# Side-chain replacements in a nanobody against a ribosomal subunit interface protein

The surface covered by this nanobody, on the ribosomal subunit interface protein of Marinobacterium, has three parts: a strand with backbone groups available for hydrogen bonding, a polar loop, and a helix that mixes nonpolar and charged side chains.

Target sequence, possibly a single domain: MITAVMFRHGIENPEAMERIRSRLQRLESRSERIRRVDVVLDKVSYAGEPSLNYQCHISFRGTEKRDLDIYADKRQADMAIDDAFDRLNTALKSGLIRRMRKRR

Starting nanobody: QVQLVESGGGLVQTGDSLRLSCAASGRTSSIYYMGWFRQAPGKERELVAAIRWSGGSPYYADFAKGRFTISRDNAKNMLYLRMSSLKPEDTAVYYCAAYALRPVGGDSSVNFYWGQGTQVTVSS

The predicted pose of the binder on its target:
């Protein structure tokens, strides 16, 4: 599994780095059907909003042309990371079920 | 680009002290953060202690507070973990880790580097 982790707008911090690393390690240990996972943590703002959000984007590239893009926006970086990876895991489970049905 | 080599593990008794060392080599100027992790058989790898390479207060996991001390020598590219009051539950492979930053068009790419691990065994 190839991985790339990117921080945008100067928000890198050790806790976020380790949280992403741990999630990627768990993801790799579960499946050989993963070609590439890119994780981008960004700090975003919306028009009319006084507070900033953290956005975690996961770009998942699987075998057999299974590609997913997950965007999670949260007030805290750890919440954005967890939400993005939890949604990816849910989507991978659903995709596996669809593949099994399609083969039958 | 960054190589990490741990040393100082071994077999000790409950209550003993031990100092682990980690030598960093290669493109060490890019190191942002270094830490110690441990993994016991059948468990996930867990953070023990970590320190920002540019300085600042170390982070410690709850089980390490008051017993373990992380320190660095930037001139020698060395990271240390002094462990005291060791308990059998501290038995694990201890890993040195480095988090390096690389600028990419105003953003930062993160690379994770690991050492081979050093075994610490604490007998009762």
């Amino acid at each position: 599994m190839i991985t790339a982790v990117m921080f945008r707008h100067g928000i890198e911090n050790p806790e976020a780095m380790e949280r992403i690393r741990s999630r990627l390690q768990r993801l790799e240990s579960r499946s050989e059907r993963i070609r590439r996972v890119d994780v981008v943590l960004d700090k975003v703002s919306y028009a009319g909003e006084p507070s900033l959000n953290y956005q975690c984007h996961i770009s998942f590239r699987g075998t057999e042309k299974r590609d997913l893009d997950i965007y999670a926006d949260k007030r805290q970086a750890d919440m954005a990371i967890d939400d993005a990876f939890d949604r990816l895991n849910t989507a991978l489970k659903s995709g596996l079920i669809r593949r099994m049905r399609k083969r039958r | 680009q960054v190589q990490l080599v741990e040393s100082g593990g071994g077999l000790v008794q409950t209550g003993d002290s031990l100092r682990l060392s980690c030598a960093a080599s290669g493109r060490t100027s890019s190191i942002y953060y270094m830490g110690w992790f441990r993994q016991a058989p059948g468990k996930e790898r867990e953070l023990v202690a970590a320190i920002r390479w540019s300085g600042g207060s170390p982070y410690y996991a709850d089980f390490a507070k008051g017993r373990f001390t992380i320190s660095r020598d930037n001139a020698k590219n060395m990271l240390y973990l002094r462990m005291s009051s060791l308990k059998p539950e501290d038995t694990a492979v201890y890993y040195c880790a480095a988090y390096a930053l690389r600028p990419v068009g105003g953003d930062s790419s993160v690379n994770f580097y690991w050492g081979q691990g050093t075994q610490v065994t604490v007998s009762s």

Numbering runs sequentially along each chain and follows no antibody scheme. The nanobody's third binding loop, CDR3, lies along target strand residues V5 to R8 and reaches target E12 in the loop and M17, E18 and R21 in the helix. CDR1, CDR2 and the framework add further contacts with that helix.

All structures and outcomes here come from computational prediction, and none has been confirmed by experiment. Each candidate is made from, and compared with, the best design so far, called the template.

## P103→Y

P103, in CDR3, has no lasting contact with the target. Its replacement by tyrosine is computed to be favorable, and the candidate becomes the template.

Y103 only grazes target E12. Elsewhere, binder Y32 gains contact with target P14, while binder V104 leaves target M6. These small changes do not clearly explain the gain, though removing proline may let the loop settle differently.

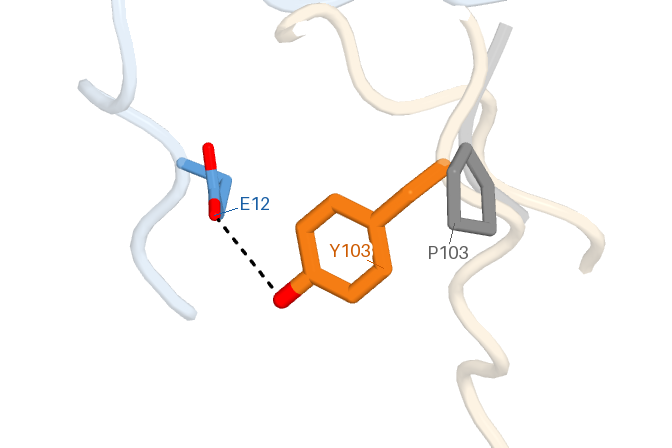
P103→Y near target E12, with the old side chain gray, the new one orange and target residues blue. Dashes in these pictures mark polar contacts in a single prediction; the text counts only contacts that most of the models share.

## Y33→N + S108→Q

Y33 in CDR1 rests against target P14. S108 in CDR3 pairs its backbone with that of target F7 and hydrogen-bonds to target E12. Together the replacements are computed to be strongly unfavorable.

The candidate has no reliably predicted binding position. Glutamine may be too long for the serine's site, and asparagine offers less nonpolar surface than tyrosine, but the two effects cannot be separated.

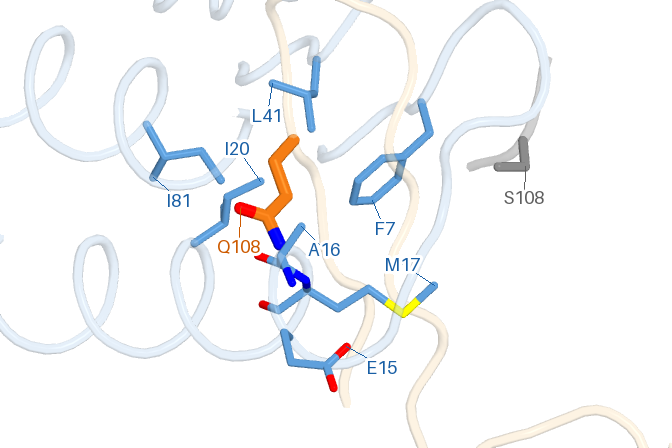
S108→Q overlaid on the template's pose, among target residues including F7, A16, M17 and I20.

## D107→F

D107 in CDR3 lies against target M6 and R8, forming a salt bridge with the arginine. Phenylalanine here is computed to be highly unfavorable.

The ring touches both residues and reaches target V40, but the salt bridge is gone and contacts along the helix rearrange. Added nonpolar contact appears to be a poor substitute for the charge pair.

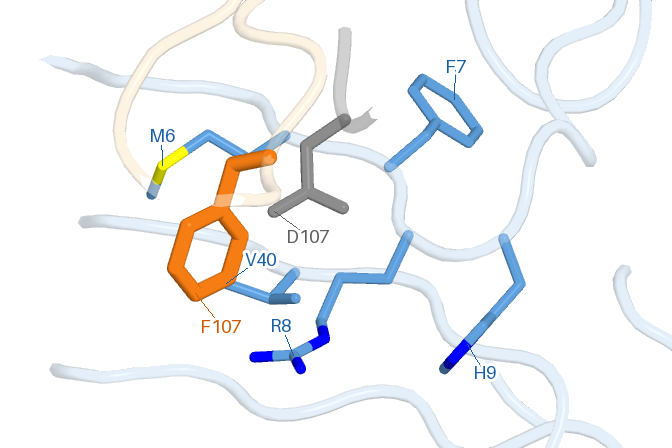
D107→F with target M6, R8 and V40.

## Y103→L + V110→L

Within CDR3, Y103 brushes target E12, while V110 makes a backbone hydrogen bond to target V5 and nestles among target V5, F7 and M17. Leucine at both positions is computed to be unfavorable by a wide margin.

No dependable arrangement of the complex emerges. Valine's compact, β-branched shape may suit strand pairing better than leucine does, although losing Y103 could also contribute.

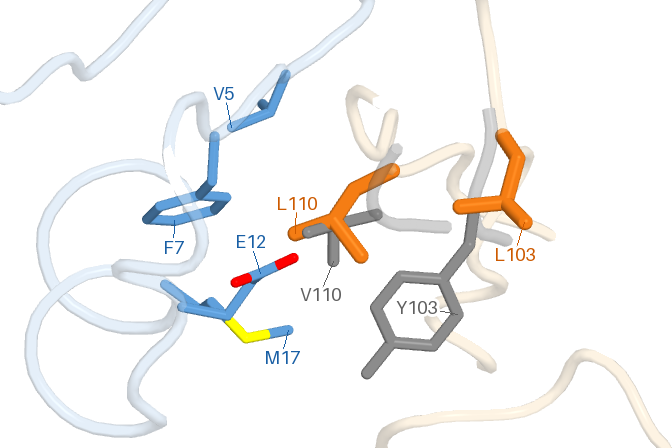
Y103→L + V110→L with target V5, F7, E12 and M17.

## Y99→E + S108→D

Y99 in CDR3 covers target M17, E18 and R21 and hydrogen-bonds to E18, while S108 bonds to target F7 and E12. The acidic pair is computed to be very unfavorable.

The nanobody cannot be placed with confidence. Each new carboxylate would sit near a target glutamate, so repulsion at either site is plausible, as is the loss of aromatic packing.

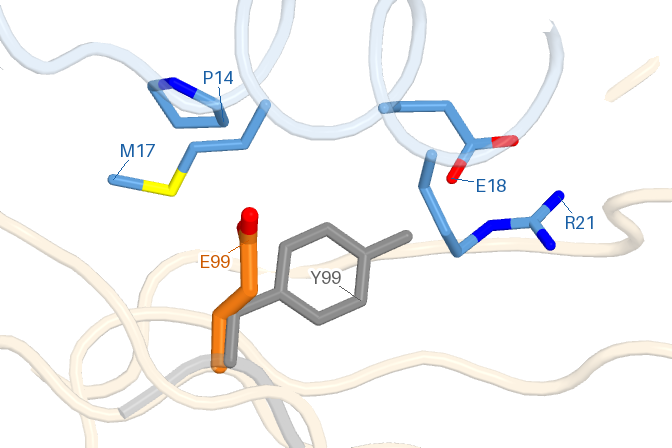
Y99→E overlaid on the template's pose, beside target P14, M17, E18 and R21.

## D107→R + V110→L

D107 supplies the salt bridge to target R8, and V110 sits between the target's strand and helix. The combined effect is computed to be strongly unfavorable.

The binding geometry is left uncertain. Arginine would face another positive charge, a likely penalty. Leucine at 110 is again accompanied by a second replacement, so its own cost remains unknown.

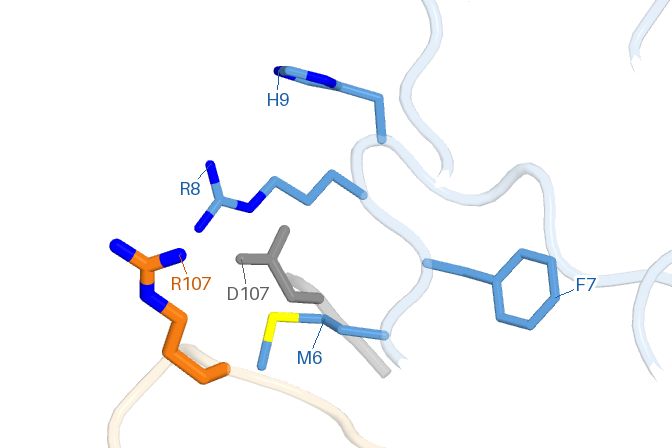
D107→R overlaid on the template's pose, along target M6 to H9.

## S108→P

S108, which links the backbone of target F7 with target E12, is now replaced alone. Proline is computed to be sharply unfavorable.

No credible pose is found. Proline has neither a backbone NH nor a hydroxyl, and its ring restricts the chain, so it probably cannot reproduce serine's fit against the strand.

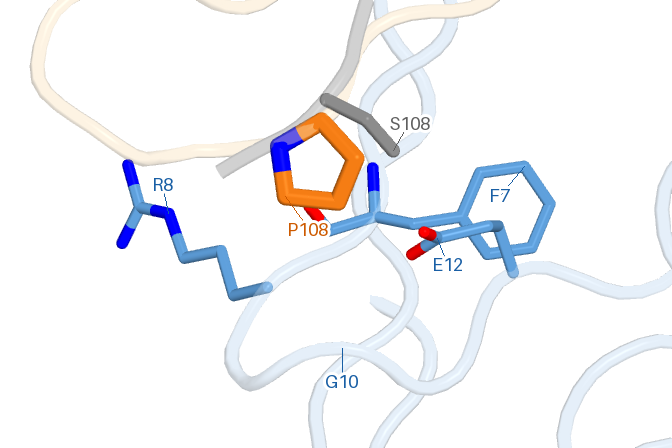
S108→P overlaid on the template's pose, with target F7, R8, G10 and E12.

## Y99→S

Y99 spreads across target M17, E18 and R21. Shrinking it to serine is computed to be highly unfavorable.

The prediction offers no trustworthy contacts to inspect. Serine retains a hydroxyl but lacks the ring's reach and area, which suggests that this part of the helix needs a large side chain to cover it.

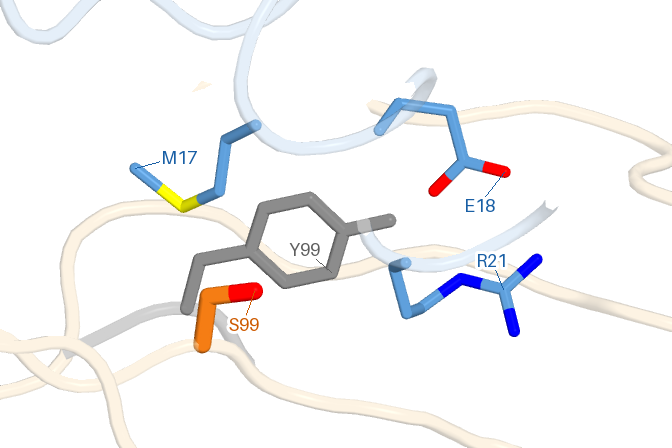
Y99→S with target M17, E18 and R21.

## Y33→L + G106→S

Y33 contacts target P14, and G106 in CDR3 skims target H9 and G10. This candidate is computed to be favorable, and both replacements join Y103 in the template.

L33 still meets target P14. S106 rests on target H9 and forms a backbone hydrogen bond with target G10, while binder D107 gains a bond to the backbone of H9. Some packing is lost at target M6, M17 and R21. Closer pairing with the target loop may explain the gain, but neither replacement is tested alone.

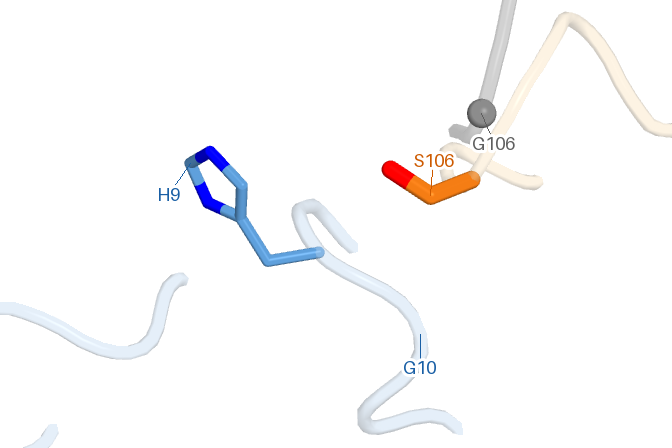
G106→S with target H9 and G10.

## Y32→L + V110→M

Y32 in CDR1 lies over target P14 and M17, and V110 meets the same methionine as well as target V5 and F7. Although both new side chains are nonpolar, the pair is computed to be very unfavorable.

The complex has no well-defined pose. Shape may matter here beyond hydrophobicity, whether it is tyrosine's flat ring, valine's short branch or both.

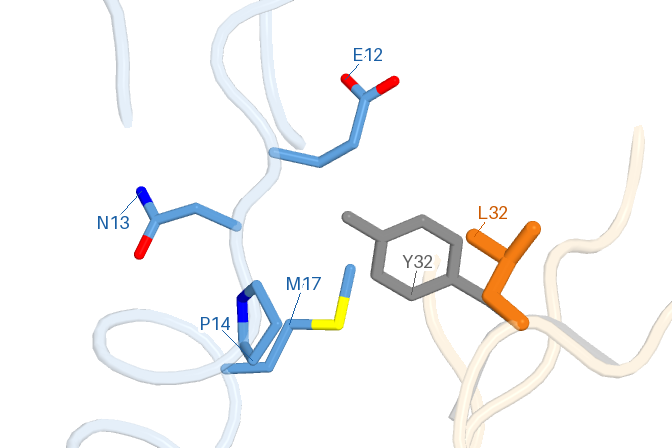
Y32→L overlaid on the template's pose, near target E12, N13, P14 and M17.

## G55→D + S106→G

G55 in CDR2 makes no consistent target contact, whereas S106 engages target H9 and G10. Adding aspartate at the first and restoring glycine at the second is computed to be strongly unfavorable.

D55 likewise finds no steady partner, and G106 only skims target R8 to G10. The backbone bond to G10 disappears, as do hydrogen bonds from binder Y103 to target E12 and binder D107 to target H9. Glycine's flexibility probably loosens this segment, though an effect of D55 is not excluded.

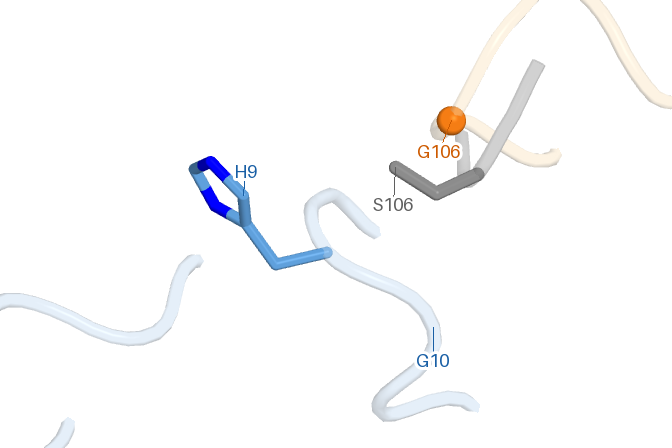
S106→G with target H9 and G10.

## V110→Y + F112→E

V110 pairs with the backbone of target V5, and F112, also in CDR3, lies against target V5 and R21. The outcome is computed to be heavily unfavorable.

The nanobody shifts. Y110 still touches target V5, F7 and M17 but lacks the backbone bond, and E112 scarcely reaches target R21. Binder Y99 loses target E18, and binder L101 loses target M17. Extra bulk at 110, the missing ring at 112, or both may displace CDR3.

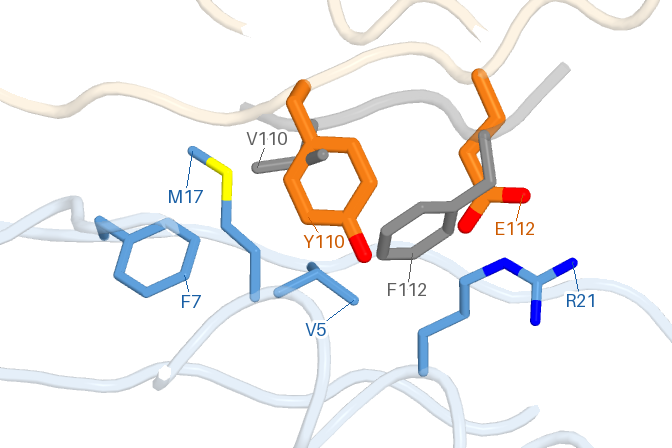
V110→Y + F112→E with target V5, F7, M17 and R21.

## Y99→R + V110→Y

In the template, Y99 contacts target M17 and E18, and V110 occupies the nonpolar patch beside the strand. These replacements are computed to be highly unfavorable.

No reliable pose results. Arginine could in principle pair with target E18, but it would also approach target R21 and give up the aromatic ring. Tyrosine may again crowd position 110.

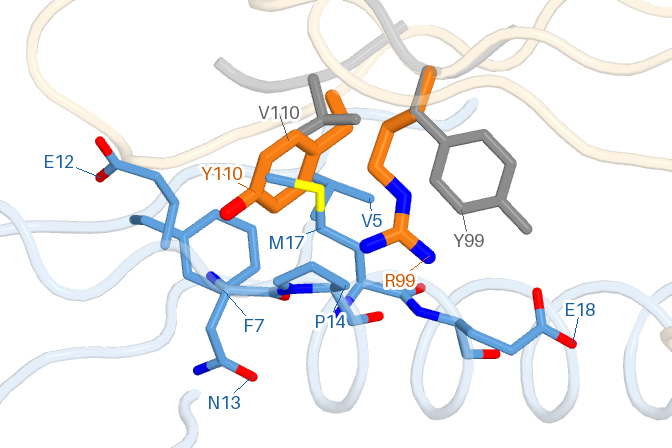
Y99→R + V110→Y overlaid on the template's pose, with target residues including V5, F7, M17 and E18.

## R52→V

R52 in CDR2 leans on target P14. Valine is computed to be roughly neutral, so the template keeps arginine.

V52 makes only marginal contact with the proline, while binder Y99 gains packing and a hydrogen bond with target R21. Either the original contact contributes little or the new ones offset its loss.

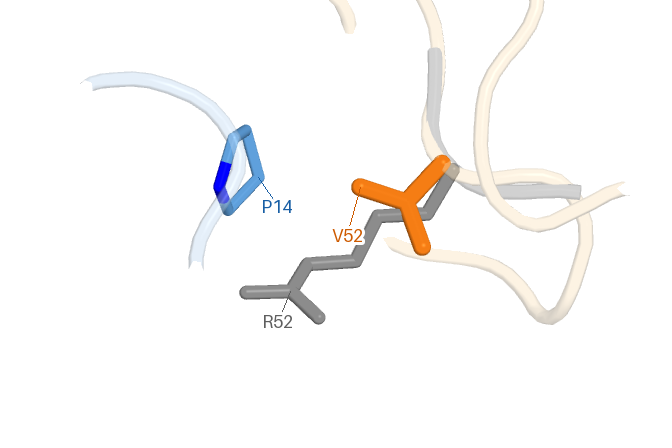
R52→V beside target P14.

## Y99→F + S109→I

Y99 touches target M17 and E18 and hydrogen-bonds to the latter. S109 in CDR3 makes only glancing contact with target V5 and M6. The pair is computed to be favorable and is carried into the template.

F99 covers target M17, E18 and R21, I109 rests on target M6, and framework E44 gains packing against target R26. Binder Y103 loses its bond to target E12, and binder S106 its packing on target H9. The hydroxyl at 99 seems dispensable in this setting, and better nonpolar contact at either position could account for the gain.

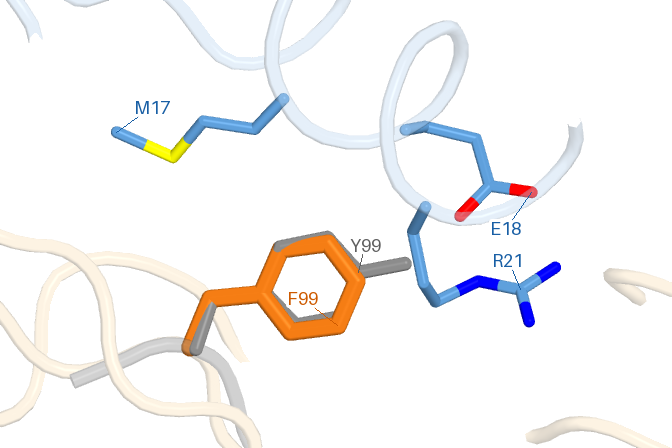
Y99→F with target M17, E18 and R21.

## L33→Y + P58→T

L33 sits against target P14, while P58 in CDR2 has no stable target contact. Restoring tyrosine alongside the new threonine is computed to be strongly unfavorable.

Y33 keeps the contact, but binder Y32 and R52 trade target P14 for E12, and framework F37 loses target R21. The larger ring or a less constrained CDR2 could drive this rearrangement. Earlier templates accommodate Y33, so it cannot simply be assigned the blame.

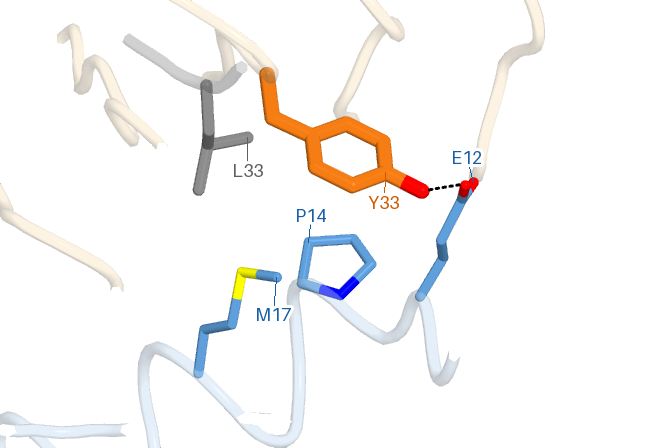
L33→Y with target E12, P14 and M17.

## Y32→L + L101→F

Y32 covers target P14 and M17, and L101 in CDR3 touches target E12 and M17. Exchanging their aromatic and aliphatic character is computed to be very unfavorable.

The nanobody's placement becomes uncertain. Both candidates containing L32 fare badly, consistent with a role for the tyrosine, but crowding by F101 is also possible.

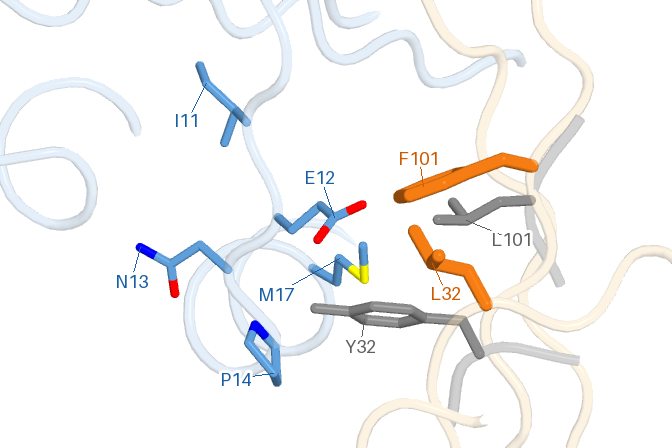
Y32→L + L101→F with target I11 to P14 and M17.

## D107→S + F112→D

D107 engages target R8 and the backbone of target H9, and F112 spans target V5 and R21. The result is computed to be unfavorable by a large margin.

No convincing pose is obtained. Serine cannot form the salt bridge, and aspartate cannot supply the ring's nonpolar surface. Any attraction between D112 and target R21 is apparently too little to compensate.

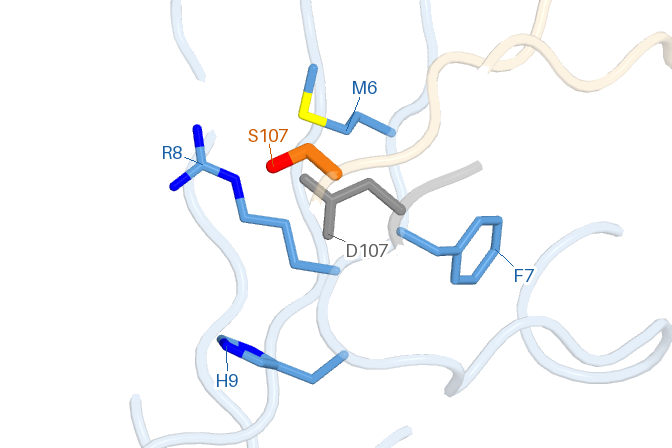
D107→S along target M6 to H9.

## The resulting design

The best design overall is the candidate that introduces Y99→F + S109→I. In full it carries Y33→L + Y99→F + P103→Y + G106→S + S109→I. It is computed to be far more favorable than the starting nanobody, and its interface is predicted with confidence.

Final sequence: QVQLVESGGGLVQTGDSLRLSCAASGRTSSIYLMGWFRQAPGKERELVAAIRWSGGSPYYADFAKGRFTISRDNAKNMLYLRMSSLKPEDTAVYYCAAFALRYVGSDSIVNFYWGQGTQVTVSS

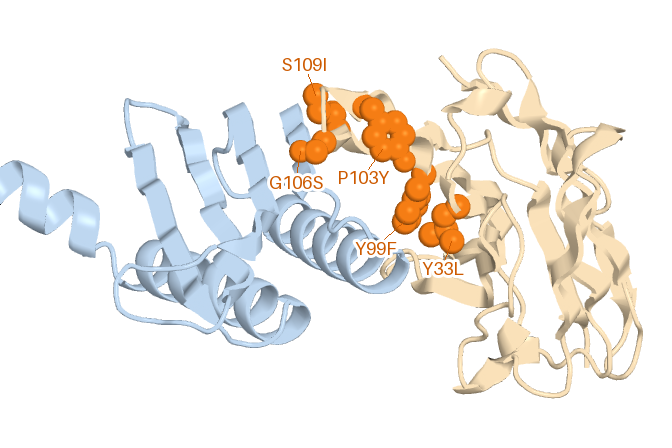
The final complex, with the target pale blue, the binder pale orange and side chains that differ from the start as orange spheres.

## What this target wants from a binder

The predictions favor a CDR3 that runs along the target's strand and loop, with binder S106, S108 and V110 making backbone hydrogen bonds to target G10, F7 and V5, respectively. The preferred segment has small serines at 106 and 108, aspartate at 107 opposite target R8, nonpolar isoleucine at 109 against target M6, and compact valine at 110.

Over the helix, they favor aromatic rings at binder 32, 99 and 112 and leucines at 33 and 101, covering target P14, M17 and the neighboring E18 and R21. The ring at 99 appears not to need a hydroxyl. Tyrosine is preferred to proline at 103, and position 52 tolerates valine.

Single replacements argue most directly against trading the charge at 107 for a ring, placing proline at 108, or shrinking 99 to serine. Paired replacements, with less certainty about cause, also argue against enlarging 108 or 110, returning glycine to 106, removing the ring at 32, and putting charged side chains at 99 or 112, even where the target offers an opposite charge nearby.